# Fitting a helical minibinder to an RNA polymerase sigma factor

The target is an RNA polymerase sigma factor, possibly only one domain of the full protein.

Target sequence: MVFEEIYELYWQRIFRLCMGYVNDTELAQDLAQETFIIVWQQLPKFRNESSIGTWIFRIASNNCLRQIEKEKKFAKADLPVNLEEKKQESMEPQIQMLYQYISQLPETDRIIISLELEEVKQAEIAHIVGLSESNIRVKIHRIKEKLTQKFKENGF

Starting design: QSLLERFASLLSKLVALEEEYNKNNGGEESYSYVHPFFLVYMKARRASESDDDDDSEEAREELERAEAALQAYIRELEAKLQ

Co-folded model of the target and the binder:
């Protein structure tokens, strides 16, 4: 498991989790980057007690939950280098609405539905957030029902 | 030691120093200088795996300039921790 392969495989999925949590592109990029800095540091100590994906999603989820009470400011430092090649993607209205809705949920529910949308198994979600699997199943069902209704009402 | 390996070592040192600094300052509000340097490092890593010679040279030059700035930030933070 080489870090570069992990970074490429999981960057977009972690970014989407962070977007659902904060609904802010710059902050979500910073949270995703911080997640991968932690992964980069801790990968030599990873013991395969879970899948690599579950491990990364746990780090990202914990990072998001810690962020809710604190605003982290990540410097655009006065570097002697040019960092202009950040890609800014426009989002489809459906995707914007999704993140707007998710980010208004209670903090733990944001994590639960974002992990479900990234196809993390519900047993793993339960372990990450510390709830029963049946509680997770009920919460996911309710959130998905409301998402479907909201998209219908907005013609998506 | 390659430029990438040297830079990675400096980055690891900065992360540890920032963790120590945040502990000493209560840890409630943090400002990380690691993120800009990590971006330059990752750009250089991706470029070194690419066959595009122009992108690789540009990323390497950026990494060389960033190394000096990274060393300066490390020295500054070390002074604050003493």
């Amino acid at each position: 498991m080489v870090f570069e392969e992990i970074y490429e495989l999981y960057w977009q999925r972690i970014f989407r989790l962070c977007m659902g949590y904060v609904n802010d592109t710059e902050l979500a990029q910073d949270l995703a980057q911080e997640t991968f800095i932690i992964v980069w540091q801790q990968l030599p100590k990873f013991r395969n007690e879970s899948s690599i994906g579950t491990w990364i999603f746990r780090i990202a989820s914990n990072n998001c939950l810690r962020q809710i009470e604190k605003e982290k400011k990540f410097a655009k430092a006065d570097l002697p280098v040019n960092l202009e090649e950040k890609k800014q993607e426009s989002m489809e209205p459906q995707i914007q609405m999704l993140y707007q809705y998710i980010s208004q949920l209670p903090e733990t529910d944001r994590i639960i539905i974002s992990l479900e949308l990234e196809e993390v198994k519900q047993a793993e979600i339960a372990h990450i957030v510390g709830l029963s699997e049946s509680n997770i199943r009920v919460k996911i069902h309710r959130i998905k029902e409301k998402l479907t209704q909201k998209f219908k009402e907005n013609g998506f | 030691q390659s430029l990438l390996e040297r830079f990675a070592s400096l980055l690891s040192k900065l992360v540890a120093l920032e963790e120590e600094y945040n502990k000493n300052n209560g840890g409630e509000e943090s400002y990380s200088y690691v993120h800009p340097f990590f971006l330059v490092y990752m750009k250089a890593r991706r470029a070194s795996e690419s066959d595009d010679d122009d992108d690789s040279e540009e990323a390497r030059e950026e990494l060389e300039r960033a190394e000096a700035a990274l060393q300066a930030y490390i020295r500054e933070l070390e002074a604050k921790l003493q």

All structures and binding outcomes here are computational predictions, not experimental measurements. The starting design is an 82-residue minibinder with three helices, and the model cannot place it on the target with any certainty. Each trial makes one or more swaps in the parent sequence, meaning the best design so far, and is compared with it. Swapped residues always belong to the binder.

## 1. Y41→F

Y41→F, in helix 2, is disfavored by the calculation. The swap removes a hydroxyl group and keeps the aromatic ring. Neither version settles into a reliable pose, so contacts cannot explain the difference. Y41 stays.

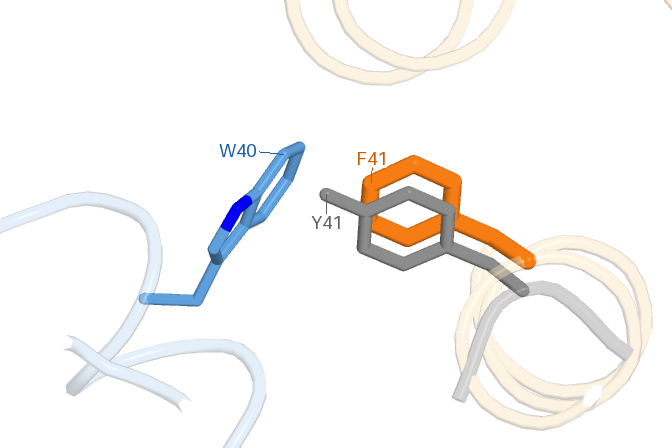
Y41→F near target W40, with the old side chain in gray, the new one in orange and the target in blue. In every panel, a dashed line is a polar contact in that particular model; the text counts only contacts that most of the models share.

## 2. R65→I

With R65→I in helix 3, predicted binding is about the same. A long, positive side chain becomes a branched hydrophobic one, but the binder's placement remains uncertain. The parent sequence is unchanged.

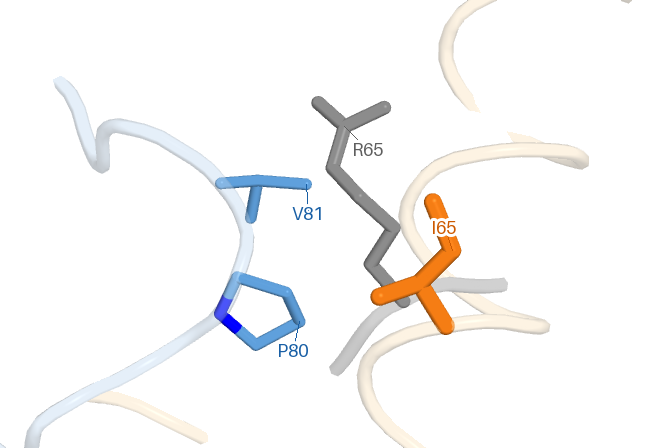
R65→I with target P80 and V81.

## 3. V40→M and K43→Q

V40→M and K43→Q, both in helix 2, are together predicted to be tolerated, with no real gain or loss. One lengthens a hydrophobic side chain and the other removes a positive charge. There is still no dependable pose to interpret, and neither swap is kept.

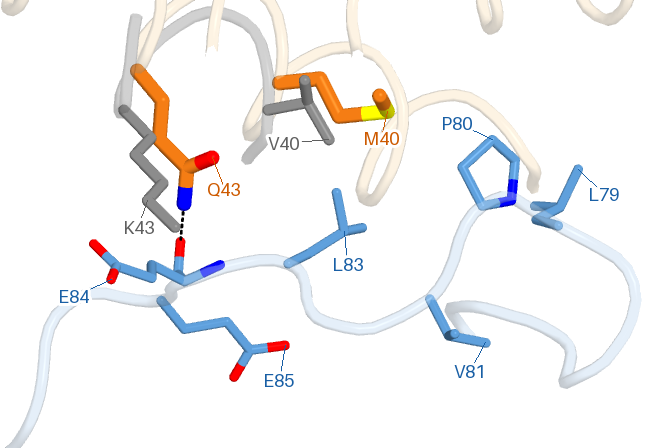
V40→M and K43→Q with target L79, P80, V81 and L83 to E85.

## 4. Y31→R and F38→Y

Pairing Y31→R, in the loop before helix 2, with F38→Y, in the helix itself, lowers predicted affinity. Both positions become more polar. With no well-defined complex before or after, the loss cannot be traced to either swap, and both are dropped.

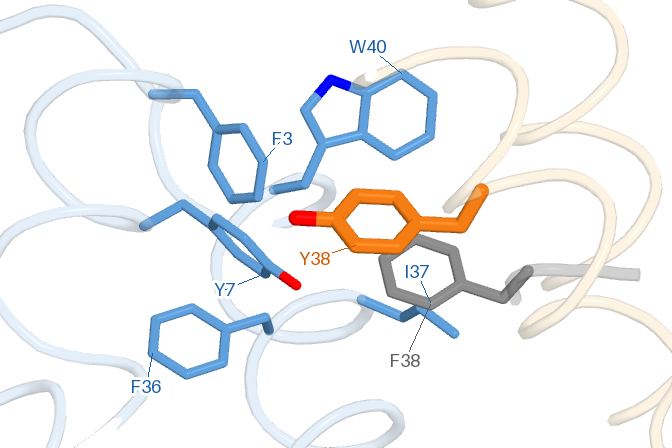
F38→Y with target F3, Y7, F36, I37 and W40.

## 5. F38→I

F38→I, in helix 2, is favored by the calculation. The binder now takes up a well-defined pose, with I38 resting against target F3 and W40. A compact, branched hydrophobic group may fit between these aromatic residues more easily than another ring does. The swap enters the parent sequence.

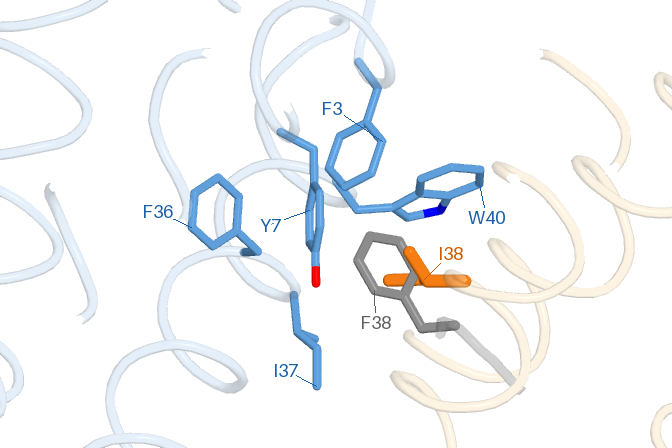
F38→I with target F3, Y7, F36, I37 and W40.

## 6. A69→P

A69→P, in helix 3, is predicted to be severely damaging. A69 has no consistent contact with the target, yet the proline variant loses its defined pose. Proline lacks a backbone NH and tends to kink helices, so the likely cause is a disturbed binder fold. A69 stays.

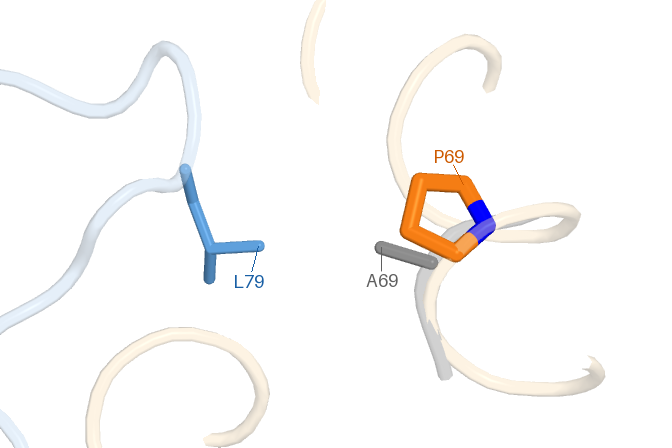
A69→P near target L79, with the variant laid onto the parent's pose.

## 7. Y31→Q

After the loop swap Y31→Q, the design is far less likely to bind, by the model. Y31 lies against target K73, whose long hydrocarbon stem can make a good partner for a ring. With glutamine, the binder can no longer be placed reliably. This suggests that the flat aromatic surface helps seat the loop, and tyrosine is retained.

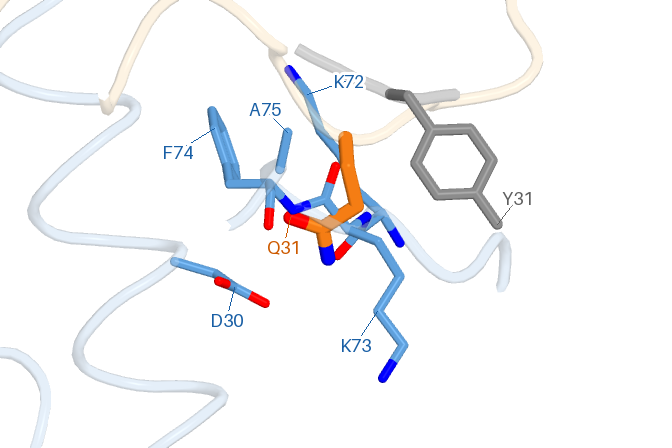
Y31→Q, laid onto the parent's pose, with target D30 and K72 to A75.

## 8. M42→V

M42→V, in helix 2, makes predicted binding stronger. M42 touches target F3, E4 and Y7, and valine keeps these neighbors while adding E8. Elsewhere, binder P36 picks up target A75, binder F37 meets target L83, and binder I38 reaches target Y7. The shorter side chain plausibly lets the helix settle closer to the target. V42 is carried forward.

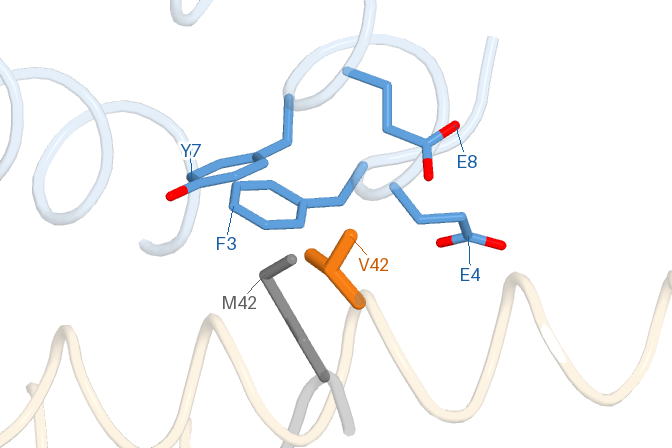
M42→V with target F3, E4, Y7 and E8.

## 9. H35→F

Predicted affinity is much lower with H35→F in helix 2. H35 nestles against target Y7, W11 and Q33 and forms a hydrogen bond to Y7. Phenylalanine keeps the packing but cannot make that bond.

Binder S32 gains backbone hydrogen bonds to target K73 and A75 and contact with F74. However, binder F37, I38 and V42 lose target L83, Y7 and E8, respectively. The histidine's polar ring seems to help hold helix 2 in register, and it stays.

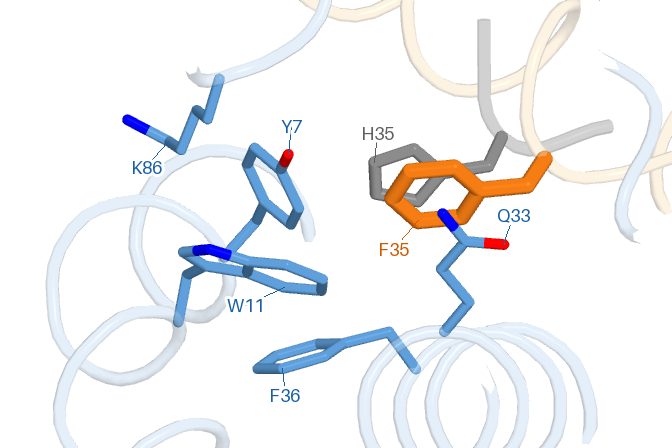
H35→F with target Y7, W11, Q33, F36 and K86.

## 10. E19→Y and Y31→H

The calculation disfavors E19→Y, in helix 1, combined with the loop swap Y31→H. In the parent sequence, E19 hydrogen-bonds to target Q41 and Y31 leans on target F74. Neither replacement holds a lasting contact. Binder P36 also loses target A75 and L83, and binder F37 loses L83. Either swap could account for the decline, and neither is kept.

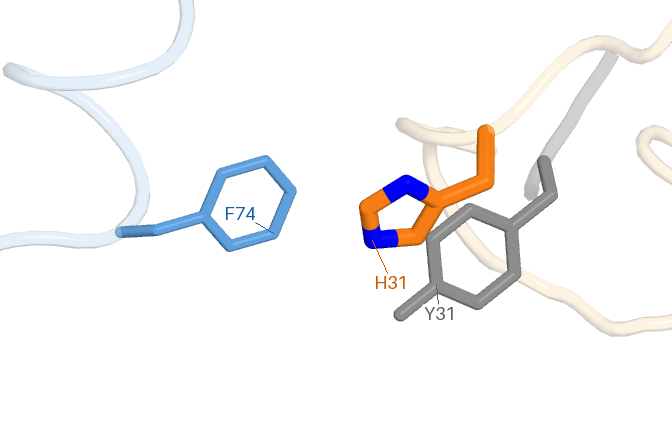
Y31→H with target F74.

## 11. L11→I and L39→E

L11→I in helix 1, together with L39→E in helix 2, is predicted to be advantageous. I11 sits against target W40, as leucine does. L39 contacts target Y7 and E85, whereas E39 only grazes Y7. Binder I38 gains contact with target W40 relative to the parent sequence, while binder P36 loses target A75.

A snugger fit around W40 may outweigh the packing given up, but the effects of the two swaps cannot be separated. Both are carried forward.

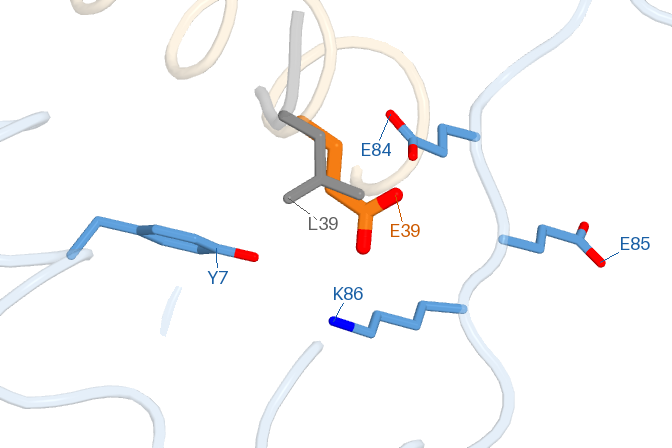
L39→E with target Y7, E84, E85 and K86.

## 12. S12→W

With S12→W in helix 1, predicted binding is much weaker. S12 makes a hydrogen bond to target W40. Tryptophan gives up that bond and instead spreads across target W40, Q41 and P44. The wider contact apparently cannot replace a small, well-placed hydroxyl, and the bulk may crowd the site. Serine is retained.

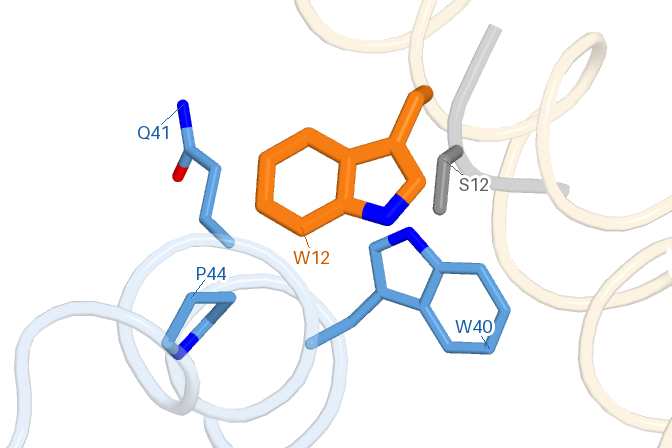
S12→W with target W40, Q41 and P44.

## 13. S12→L and V42→A

S12→L in helix 1 and V42→A in helix 2 are, as a pair, strongly disfavored by the calculation. The variant has no reliable pose. Leucine cannot supply the serine's hydrogen bond to target W40, and alanine offers less surface than valine to target F3, E4, Y7 and E8. The result fits a need for serine at position 12, though trimming position 42 could also be responsible. Both swaps are dropped.

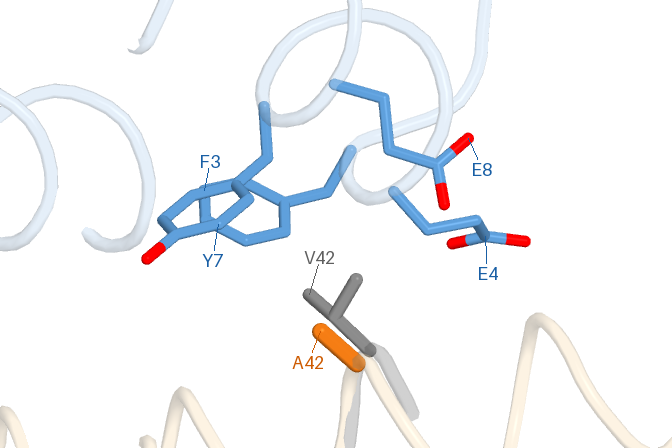
V42→A, laid onto the parent's pose, with target F3, E4, Y7 and E8.

## 14. A69→F

A69→F, in helix 3, leaves the design far less likely to bind, by the model. In this parent sequence, A69 touches target P80. Phenylalanine reaches both L79 and P80, but binder I38 loses target I37. The large ring may shift the binder or strain its fold. Taken with the proline result, this suggests that position 69 needs a small, helix-friendly residue. Alanine stays.

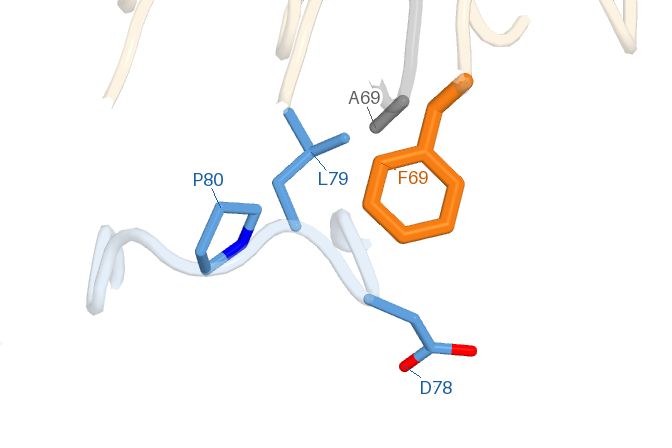
A69→F with target D78, L79 and P80.

## 15. Y33→K and A44→G

Predicted affinity is higher with Y33→K, in the loop, and A44→G, in helix 2. Y33 rests on target A75, while K33 finds no regular partner. Position 44 has no consistent target contact as either alanine or glycine. The binder's pose shifts, but the local contacts do not explain the gain, and neither swap can be credited alone. Both enter the parent sequence.

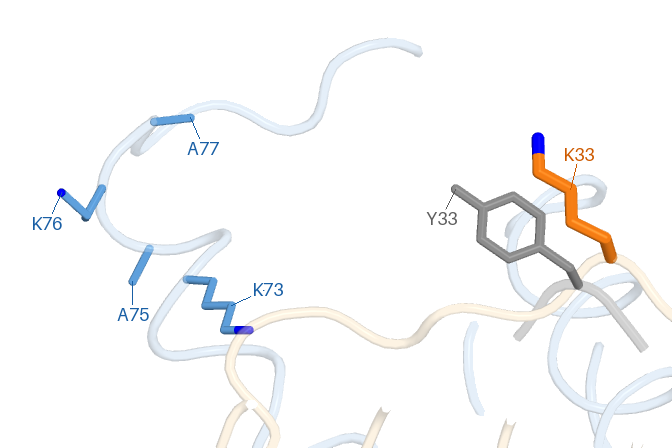
Y33→K with target K73, A75, K76 and A77.

## 16. A8→M

A8→M, in helix 1, makes predicted binding weaker. Both side chains lie against target W40, so the longer one gains no new partner. A methyl group may already fill the available space, leaving the flexible methionine little to add. A8 stays.

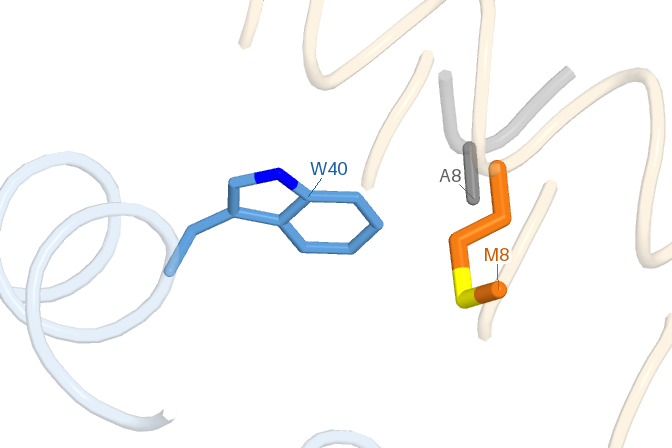
A8→M with target W40.

## The resulting design

The best design comes from trial 15 and carries L11→I, Y33→K, F38→I, L39→E, M42→V and A44→G. Its predicted binding is far stronger than that of the starting design, and the model places its interface with confidence.

Final sequence: QSLLERFASLISKLVALEEEYNKNNGGEESYSKVHPFIEVYVKGRRASESDDDDDSEEAREELERAEAALQAYIRELEAKLQ

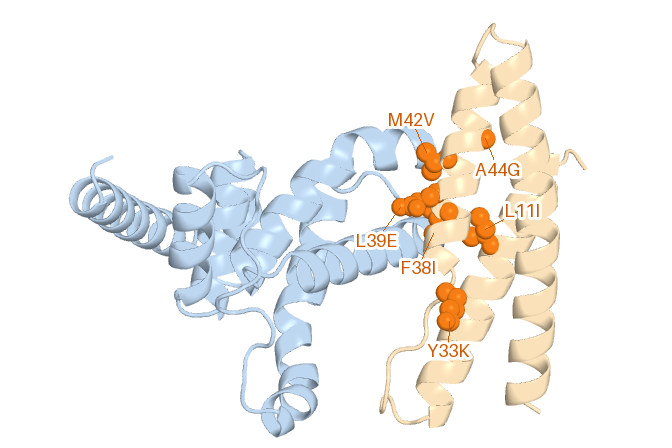
The whole final complex, with the target in pale blue, the binder in pale orange and side chains that differ from the start as orange spheres.

## What this target wants from a binder

The predictions favor two helices gathered around a largely aromatic patch on the target's own helices. Target W40 is central, contacted by binder A8, I11, I38 and Y41 and hydrogen-bonded to S12. Binder I38 also touches target F3 and I37, and V42 covers F3, E4, Y7 and E8. Binder V15 and V34 add packing on I37, with V15 also reaching Q41. The calculation prefers alanine at 8, tyrosine at 41, and compact, branched hydrophobic side chains at 38 and 42.

Polar contacts complete the modelled site. The predictions favor serine at binder position 12 and histidine at 35, which bonds to target Y7 and packs against W11 and Q33. Binder E19 hydrogen-bonds to target Q41, and the G27 backbone to target K73. Binder R45 and R46 form salt bridges with target E4 and E8, so positive side chains appear to suit this acidic edge. Binder E49 lies close to the like-charged E4, a possible liability that remains untested.

The predictions argue against extra bulk at binder positions 8, 12 and 69, against proline at 69, and against giving up the hydrogen bonds at 12 and 35. They also favor keeping Y31, since every variant replacing it fares worse, although only the glutamine swap is tested alone. On this target, a side chain that touches more residues does not reliably improve predicted binding, and close fit with preserved hydrogen bonds appears to matter more.